# Reading a Minibinder's Interface with a Polyketide Synthase

An arginine, long and positively charged, sits in a loop of our target, a bacterial polyketide synthase (possibly just one domain of it). Nearby lies a surface of tryptophans, leucines and charged side chains, facing a three-helix binder of 65 residues. Every structure and binding effect here, however plausible, is only a prediction.

Target: MAEKANASGNPVAVVAGGSTGIGASVATRLDEEGYRVVVVGSKSVEEGKAVAASLHDGLFLQADLGEADAAQHVVTAVENRYGRLDTVVYAAGTTVRIPHSDIQAVTDEVWEDILRMNVLGPWRFVRAAESLLKRGGQGNLIVVGALAGVDTGGSSLPYAVSKAAVHHMCKLLGWALGPHVRVNVVAPGFIETRWTEDWAELRSLVTEKAPLHRTGRPEEIAEIVIGLMRSTYVTGQVVVADGGLSLVP

Starting binder: FREELRKVALKIAKKLRKEGSEESNAAADAIYDFIDDMDDSKDDSESTDNKFLIRLLNILEGYPQ

Co-folded model of the target and the binder:
């Protein structure tokens, strides 16, 4: 039954953290590519339902990906409904905003919360989805990383470390899961949010410094995700998408 | 540049405070701390200005609605 269902119908993708921002744009673009898309979110339930409803064959699943069994529950539901899982995009994440110089504010609890969501979260999805991703022979795992995982910066030291850790984990997984599953990272720089959308002055400052002389949009990150899915000779890579801002001395 | 960055950061922090959510207030707090650090800096080089811009952008990164 699962094998027969997996052989029929369009490919299936899960977008973890697909209710808003980059994840929502990824879900929309996957739908335009013919995917049946499962949007996963925990706190932005109405937004996630709206994203799923806007898609040709969208589904919303509520799950807190910081919980140990959440990824398995999602993957089980996907297998039961579709009999396949071709792509996982992990766009979920969390941070606690702490100045890097304030070491004393970085408690063990802050570390544990951030690592649980940003590192164990995608790891748990890999463990849960491995067999389904391998089954079709052309599986993809794509993680939304961060520039903070490539260079100094980030909203806090443990956040930046978590992004470096998941970047390296994806490199190792690209090696370990080939040839049937490719694993890649998109590391965004500044992407416009609702807080910055109306601030022409901030846009001007970024435009002045960034080599591409403009800010980035979530849809542009989504395009890279689609490109990595199609790039069959690329695995284990981190693609920085920041308009070149990180190159400025 | 730095004066313009300061003015933008302050405007954003005030807007976040008016929104009043736990996350908005945490981001506003981080921005006020950022402004204090920038005001205390004696290094007025272009490279330092770039680092301050990136730091503000990092505070705003991934903030949900």
């Amino acid at each position: 039954m699962a094998e027969k269902a997996n052989a029929s119908g369009n490919p299936v993708a899960v977008v973890a953290g697909g209710s808003t921002g980059i994840g929502a744009s990824v879900a929309t673009r996957l739908d335009e590519e013919g995917y049946r898309v499962v949007v996963v979110g925990s706190k932005s339930v109405e937004e996630g339902k709206a994203v799923a409803a806007s898609l040709h064959d969208g589904l919303f699943l509520q799950a807190d990906l910081g919980e140990a069994d959440a990824a398995q529950h999602v993957v089980t539901a996907v297998e039961n409904r579709y009999g396949r899982l071709d792509t996982v995009v992990y766009a979920a994440g969390t941070t606690v905003r702490i100045p890097h110089s304030d070491i004393q504010a970085v408690t063990d609890e802050v570390w544990e919360d951030i690592l649980r969501m940003n590192v164990l979260g995608p790891w748990r999805f890999v463990r849960a989805a491995e067999s389904l991703l391998k089954r079709g022979g052309q599986g993809n795992l794509i993680v939304v990383g961060a520039l903070a995982g490539v260079d100094t910066g980030g909203s806090s030291l443990p956040y930046a470390v978590s992004k470096a850790a998941v970047h390296h984990m994806c490199k190792l997984l690209g090696w370990a899961l080939g040839p049937h599953v490719r694993v890649n990272v998109v590391a965004p720089g500044f992407i416009e949010t609702r807080w910055t959308e109306d601030w022409a002055e901030l846009r001007s400052l970024v435009t002045e410094k960034a080599p591409l002389h403009r800010t980035g949009r979530p849809e542009e990150i989504a395009e890279i995700v689609i490109g990595l899915m199609r790039s069959t000779y690329v695995t284990g890579q981190v693609v920085v998408a920041d308009g070149g801002l990180s190159l400025v001395p | 540049f730095r004066e313009e960055l300061r003015k933008v950061a302050l405007k954003i922090a005030k807007k976040l405070r008016k929104e009043g959510s736990e996350e908005s207030n945490a981001a506003a707090d981080a921005i006020y701390d950022f402004i204090d650090d920038m005001d205390d800096s004696k290094d007025d080089s272009e490279s330092t200005d770039n680092k301050f811009l990136i730091r503000l952008l990092n505070i705003l990164e991934g903030y949900p609605q």

Residues numbered up to 65 below are the binder's, and higher numbers are the target's. Each design mutates the running best, initially the starting binder, and is compared with it.

## 1. What does Glu46Asp + Ile59Asp do?

The design is predicted to bind worse, and no reliable pose emerges. In helix 3, Glu46 formed a salt bridge with Lys209, while Ile59 made a backbone hydrogen bond to Arg97. Shortening the first or charging the second could be responsible.

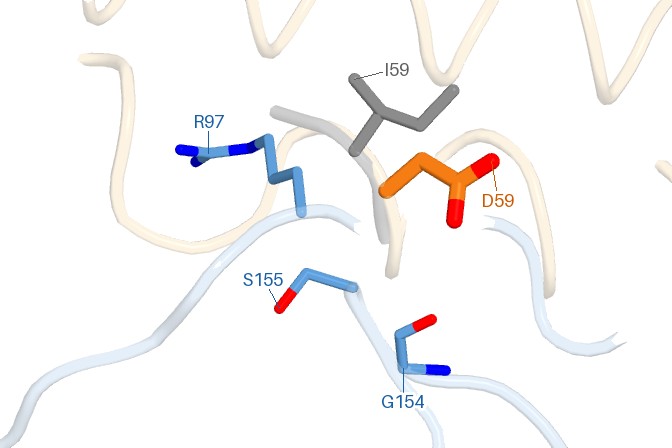
Ile59Asp near Arg97, Gly154 and Ser155, with the old side chain gray, the new one orange and target residues blue. Dashes in these pictures mark polar contacts in a single prediction; a bond that most other predictions lack is treated as absent in the text.

## 2. How does Leu16Tyr + Leu57Val fare?

Predicted binding is worse, with the binder's placement uncertain. Leu16 in helix 1 rested against Trp195, and Leu57 in helix 3 against Phe190, Leu202 and Val206. Valine may underfill that hydrophobic patch, or tyrosine may be too bulky.

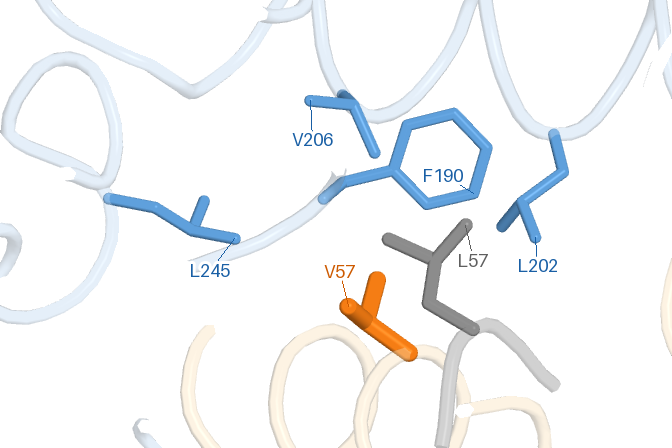
Leu57Val beside Phe190, Leu202, Val206 and Leu245.

## 3. What comes of Val8Leu + Ile12Leu?

This pair is predicted to bind worse and yields no trustworthy pose. Along helix 1, Val8 touched Glu201, Leu202 and Leu205, and Ile12 touched Trp199. Both mutations remain hydrophobic, so shape probably matters at one position or both.

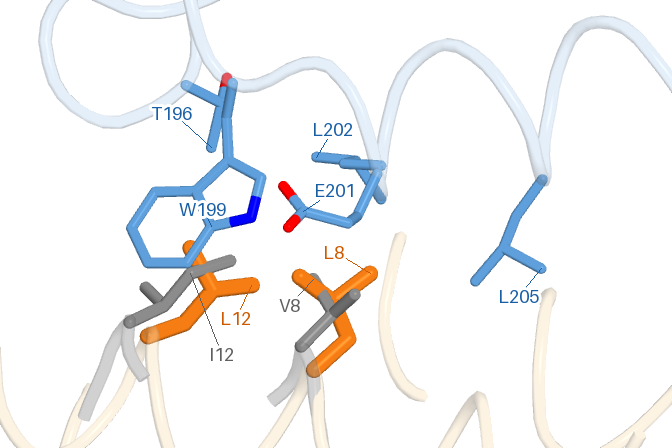
Val8Leu + Ile12Leu near Trp199, Glu201, Leu202 and Leu205.

## 4. And Ile12Phe + Asn50Phe?

The design is predicted to bind worse. Phe12 adds Leu202 to the Trp199 contact, while Phe50 in helix 3 gains Leu245 but gives up asparagine's hydrogen bond to Lys209. Asp49 replaces Glu46 as that lysine's partner, and Glu23 reaches Arg97. New contacts evidently do not guarantee a better fit.

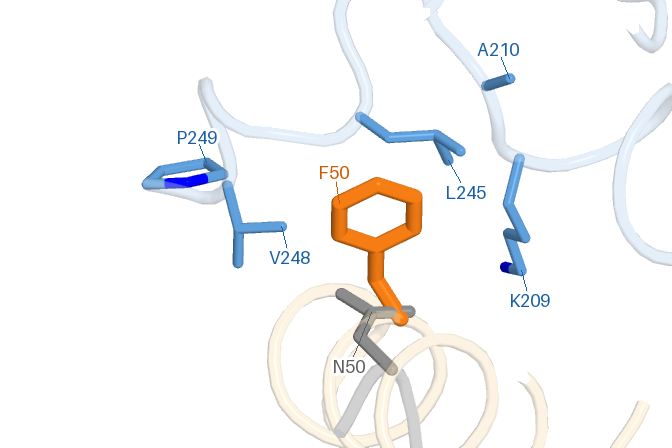
Asn50Phe among Lys209, Leu245, Val248 and Pro249.

## 5. What happens with Glu61Lys?

Modelled binding is worse, and the pose is unresolved. Glu61, in the loop after helix 3, hydrogen-bonded to Tyr159 and, through its backbone, to Arg97. Lysine cannot accept a side-chain hydrogen bond as glutamate does, and its charge may be unwelcome near the arginine.

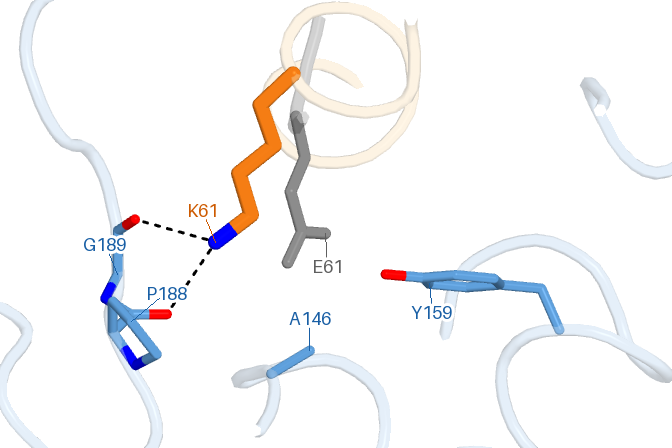
Glu61Lys near Ala146, Tyr159, Pro188 and Gly189.

## 6. Where does Asn50Thr + Asn58Met lead?

It is predicted to bind better and becomes the running best. Thr50 loses the hydrogen bond to Lys209 but adds Leu245 to its neighbors, and Lys51 now meets Val248. Farther along helix 3, Asn58 touched only Gly154, whereas Met58 also reaches Leu147 and Gly153. Both mutations plausibly suit these nonpolar surroundings, though neither can be credited alone.

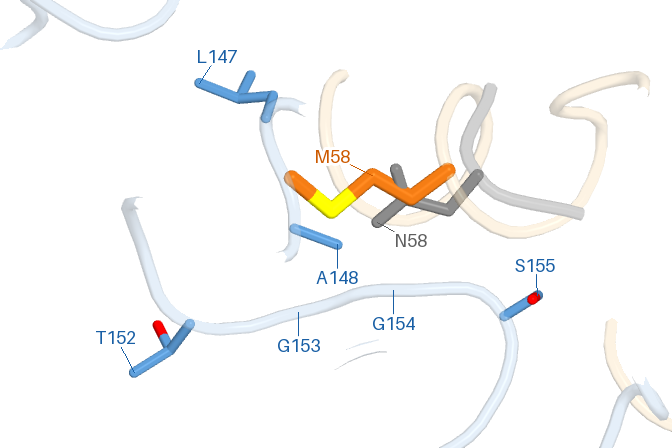
Asn58Met beside Leu147, Ala148, Gly153 and Gly154.

## 7. What is the effect of Leu53Arg?

The design is predicted to bind far worse, with no dependable pose. Leu53 in helix 3 nestled against Leu205, Val206 and Lys209. Arginine would push a positive charge into an oily spot beside another positive charge.

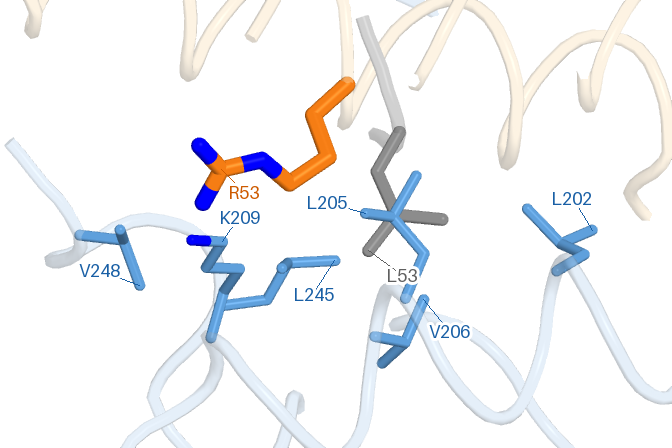
Leu53Arg facing Leu205, Val206, Lys209 and Leu245.

## 8. How about Thr50Tyr?

Far worse binding is predicted. Tyrosine keeps threonine's contacts with Lys209, Leu245 and Val248, and even hydrogen-bonds to the Lys209 backbone, but Lys51 loses Val248. The contacts hardly explain so large a drop. The ring may be too bulky, which would also fit the earlier Phe50 design.

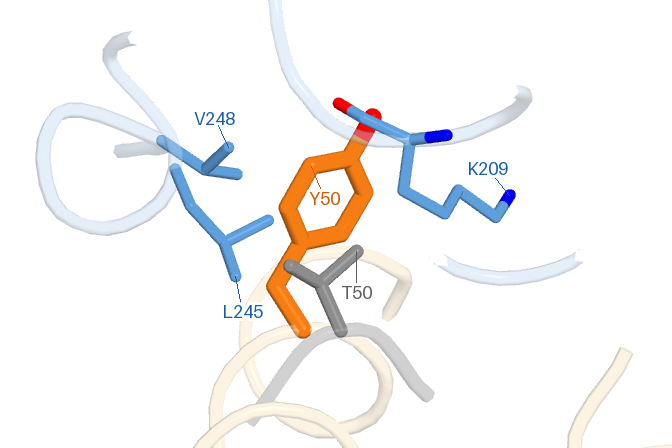
Thr50Tyr against Lys209, Leu245 and Val248.

## 9. What follows from Phe1Val + Glu61Gln?

Together they are predicted to bind worse. At the N-terminus, Phe1 covered Leu205, Glu208 and Lys209; valine reaches only the lysine, and Val8 loses Leu205 too. Gln61 exchanges the hydrogen bonds to Arg97 and Tyr159 for one to the Gly189 backbone. Either change could outweigh a new bond between Asp33 and Ser101.

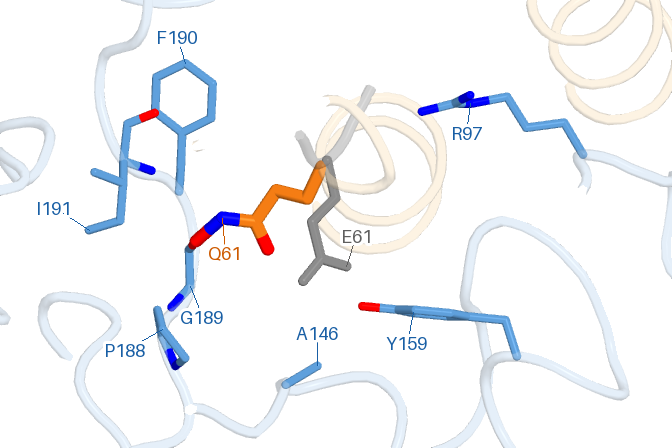
Glu61Gln near Arg97, Tyr159 and Gly189.

## 10. What does Glu4Lys bring?

This design is predicted to bind better, so it takes over as the running best. Glu4 in helix 1 sat close to the like-charged Glu208; lysine forms a salt bridge with it and leans on Leu205. Turning repulsion into attraction is the likely benefit. Elsewhere, Ser47 and Met58 gain hydrogen bonds to the backbones of Pro249 and Ser155, while helix 1 loses some tryptophan contacts.

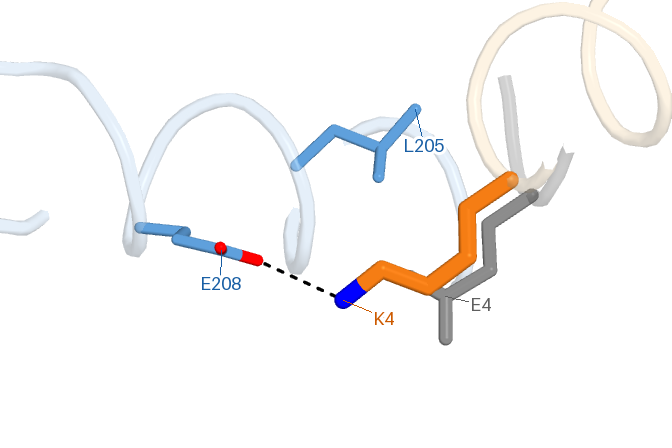
Glu4Lys beside Leu205 and Glu208.

## 11. How does Leu56Tyr + Glu61Gly turn out?

The combination is predicted to bind far worse. Tyr56 in helix 3 settles against Leu202, which leucine only grazed. Gly61 retains the backbone bond to Arg97 but has no side chain for Tyr159, and the Lys4 salt bridge also disappears. Losing Tyr159 is a plausible cost, though the tyrosine may contribute.

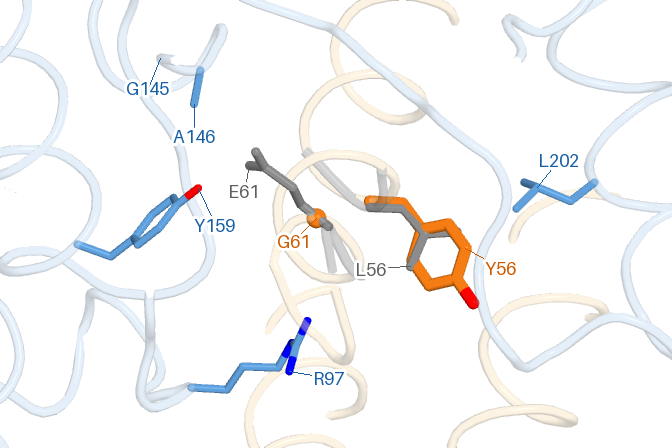
Leu56Tyr + Glu61Gly with Arg97, Tyr159 and Leu202.

## 12. What about Met58Tyr?

Predicted binding gets worse. Tyrosine keeps Leu147, Ala148, Gly153 and Gly154 and adds Thr152, but the backbone hydrogen bond to Ser155 is gone, as is Asp33's contact with Pro99. Flexible methionine may follow this glycine-rich loop more easily than a rigid ring.

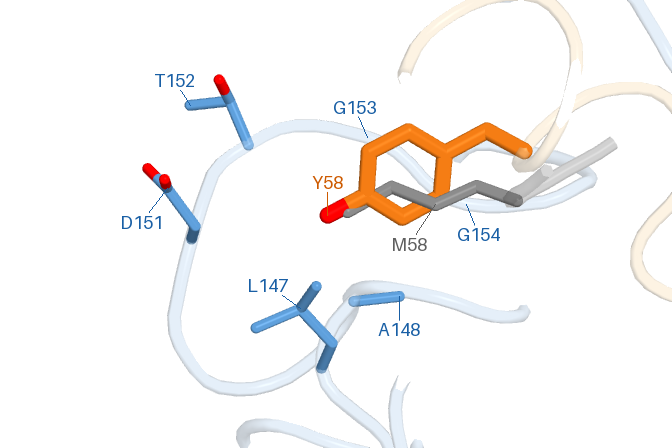
Met58Tyr among Leu147, Ala148, Thr152, Gly153 and Gly154.

## 13. What does Ala27Arg change?

It is predicted to bind worse. Ala27 in helix 2 only brushed Arg97; arginine makes fuller contact but brings two positive charges together. Repulsion may explain why Ala26 loses Arg97, and the hydrogen bonds from Ser47 and Met58 vanish too.

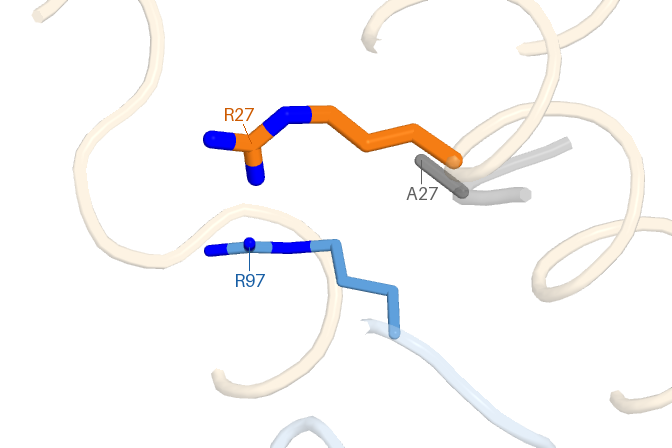
Ala27Arg next to Arg97.

## 14. Does Glu61Asp make a difference?

Yes, the design is predicted to bind worse. Aspartate preserves the charge and the backbone bond to Arg97, yet loses Tyr159, presumably because it is one carbon shorter. Ser47 also lets go of Pro249. Charge alone seems insufficient here.

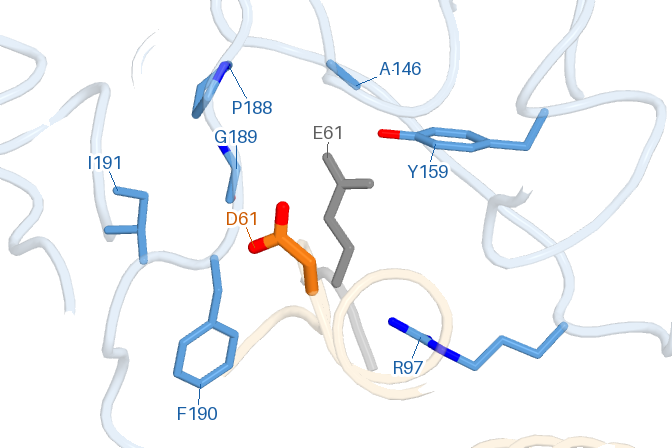
Glu61Asp near Arg97, Tyr159 and Gly189.

## 15. Where does Leu57Ile leave the binder?

The binder is predicted to bind worse. Isoleucine holds Phe190 and Val206 but misses Leu202, which Ile12 now touches, and Ser47's hydrogen bond is lost. Branching close to the backbone may suit this patch poorly, consistent with the Val57 design.

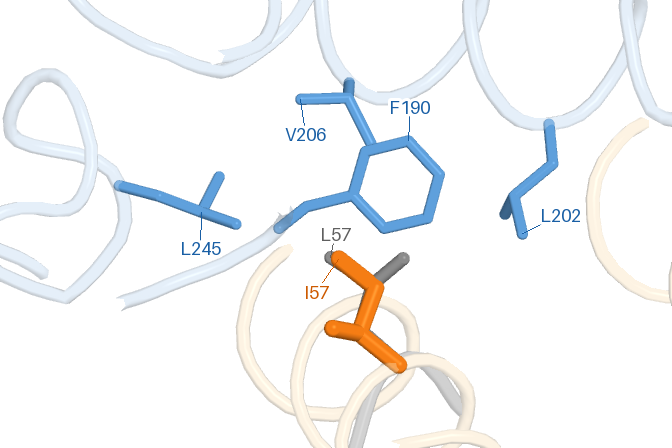
Leu57Ile beside Phe190, Leu202, Val206 and Leu245.

## 16. What results from Leu53His?

The prediction is far worse binding, without a credible pose. In the running best, Leu53 touches Leu205, Val206, Lys209 and Leu245. Histidine is mostly uncharged yet fares like arginine, suggesting that polarity or shape matters here beyond charge.

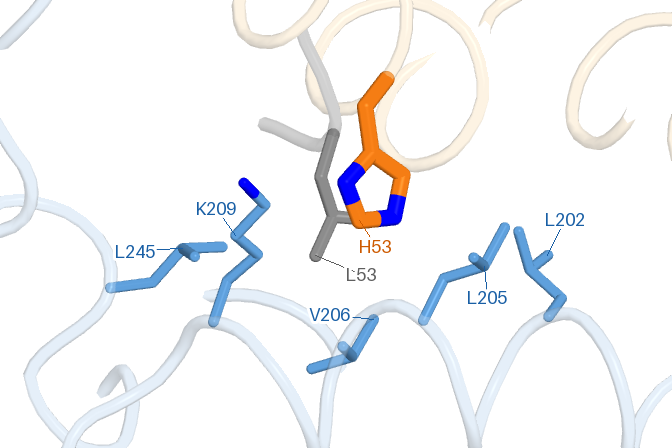
Leu53His facing Leu205, Val206, Lys209 and Leu245.

## 17. What does Pro64Gly do?

The design is predicted to bind better and is the new running best. Pro64, in the C-terminal loop, skimmed Trp199, and glycine makes no lasting contact. However, Lys11 and Lys15 regain Trp199 and Ile12 meets Trp195, while Leu60 loses Trp199, Leu53 loses Val206 and Met58 loses its Ser155 bond. A more flexible tail may let helix 1 settle onto the tryptophans.

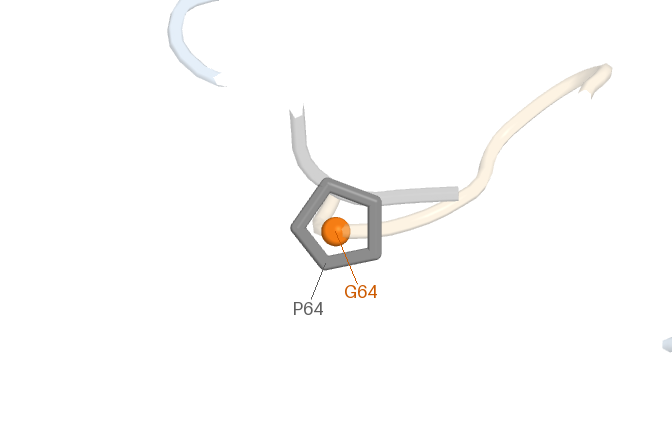
Pro64Gly, with no target residue close enough to be drawn.

## 18. How does Leu16Asn fare?

It is predicted to bind far worse. Leu16 made only glancing contact with Trp195, and asparagine makes no consistent contact. Lys11, Ile12 and Lys15 lose the tryptophan contacts just gained, despite some gains elsewhere. Leucine may help position helix 1, a role that polar, helix-weakening asparagine would fill poorly.

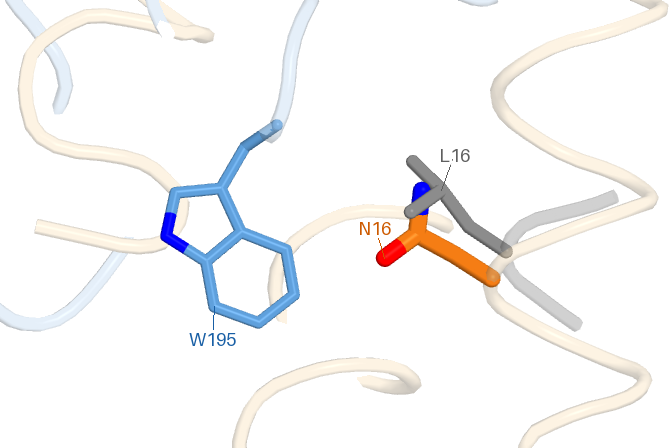
Leu16Asn near Trp195.

## What does this target want?

The overall best is design 17, carrying Glu4Lys + Asn50Thr + Asn58Met + Pro64Gly. It is predicted to bind far better than the starting binder, with a confidently modelled interface.

Final binder: FREKLRKVALKIAKKLRKEGSEESNAAADAIYDFIDDMDDSKDDSESTDTKFLIRLLMILEGYGQ

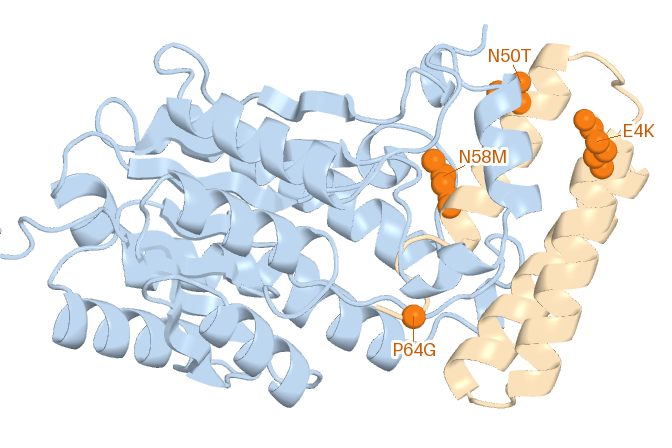
The final complex, with the target pale blue, the binder pale orange and side chains that differ from the start as orange spheres.

The predictions favor a closely fitted hydrophobic face on helix 3: leucine at 53 against Leu205 and Leu245, leucine at 57 against Phe190, Leu202 and Val206, compact threonine at 50, and flexible methionine at 58 beside Leu147. They also favor keeping Phe1, Val8 and Ile12 along Leu205 and the tryptophans, although these were only mutated in pairs, and keeping leucine at 16.

Around this core, they favor lysine at 4 opposite Glu208, glutamate at 61 to reach Tyr159, and glycine at 64. They argue against polar side chains at 16 or 53, aromatic rings at 50 or 58, early branching at 57, a shorter or positive side chain at 61, and a positive charge at 27 facing Arg97.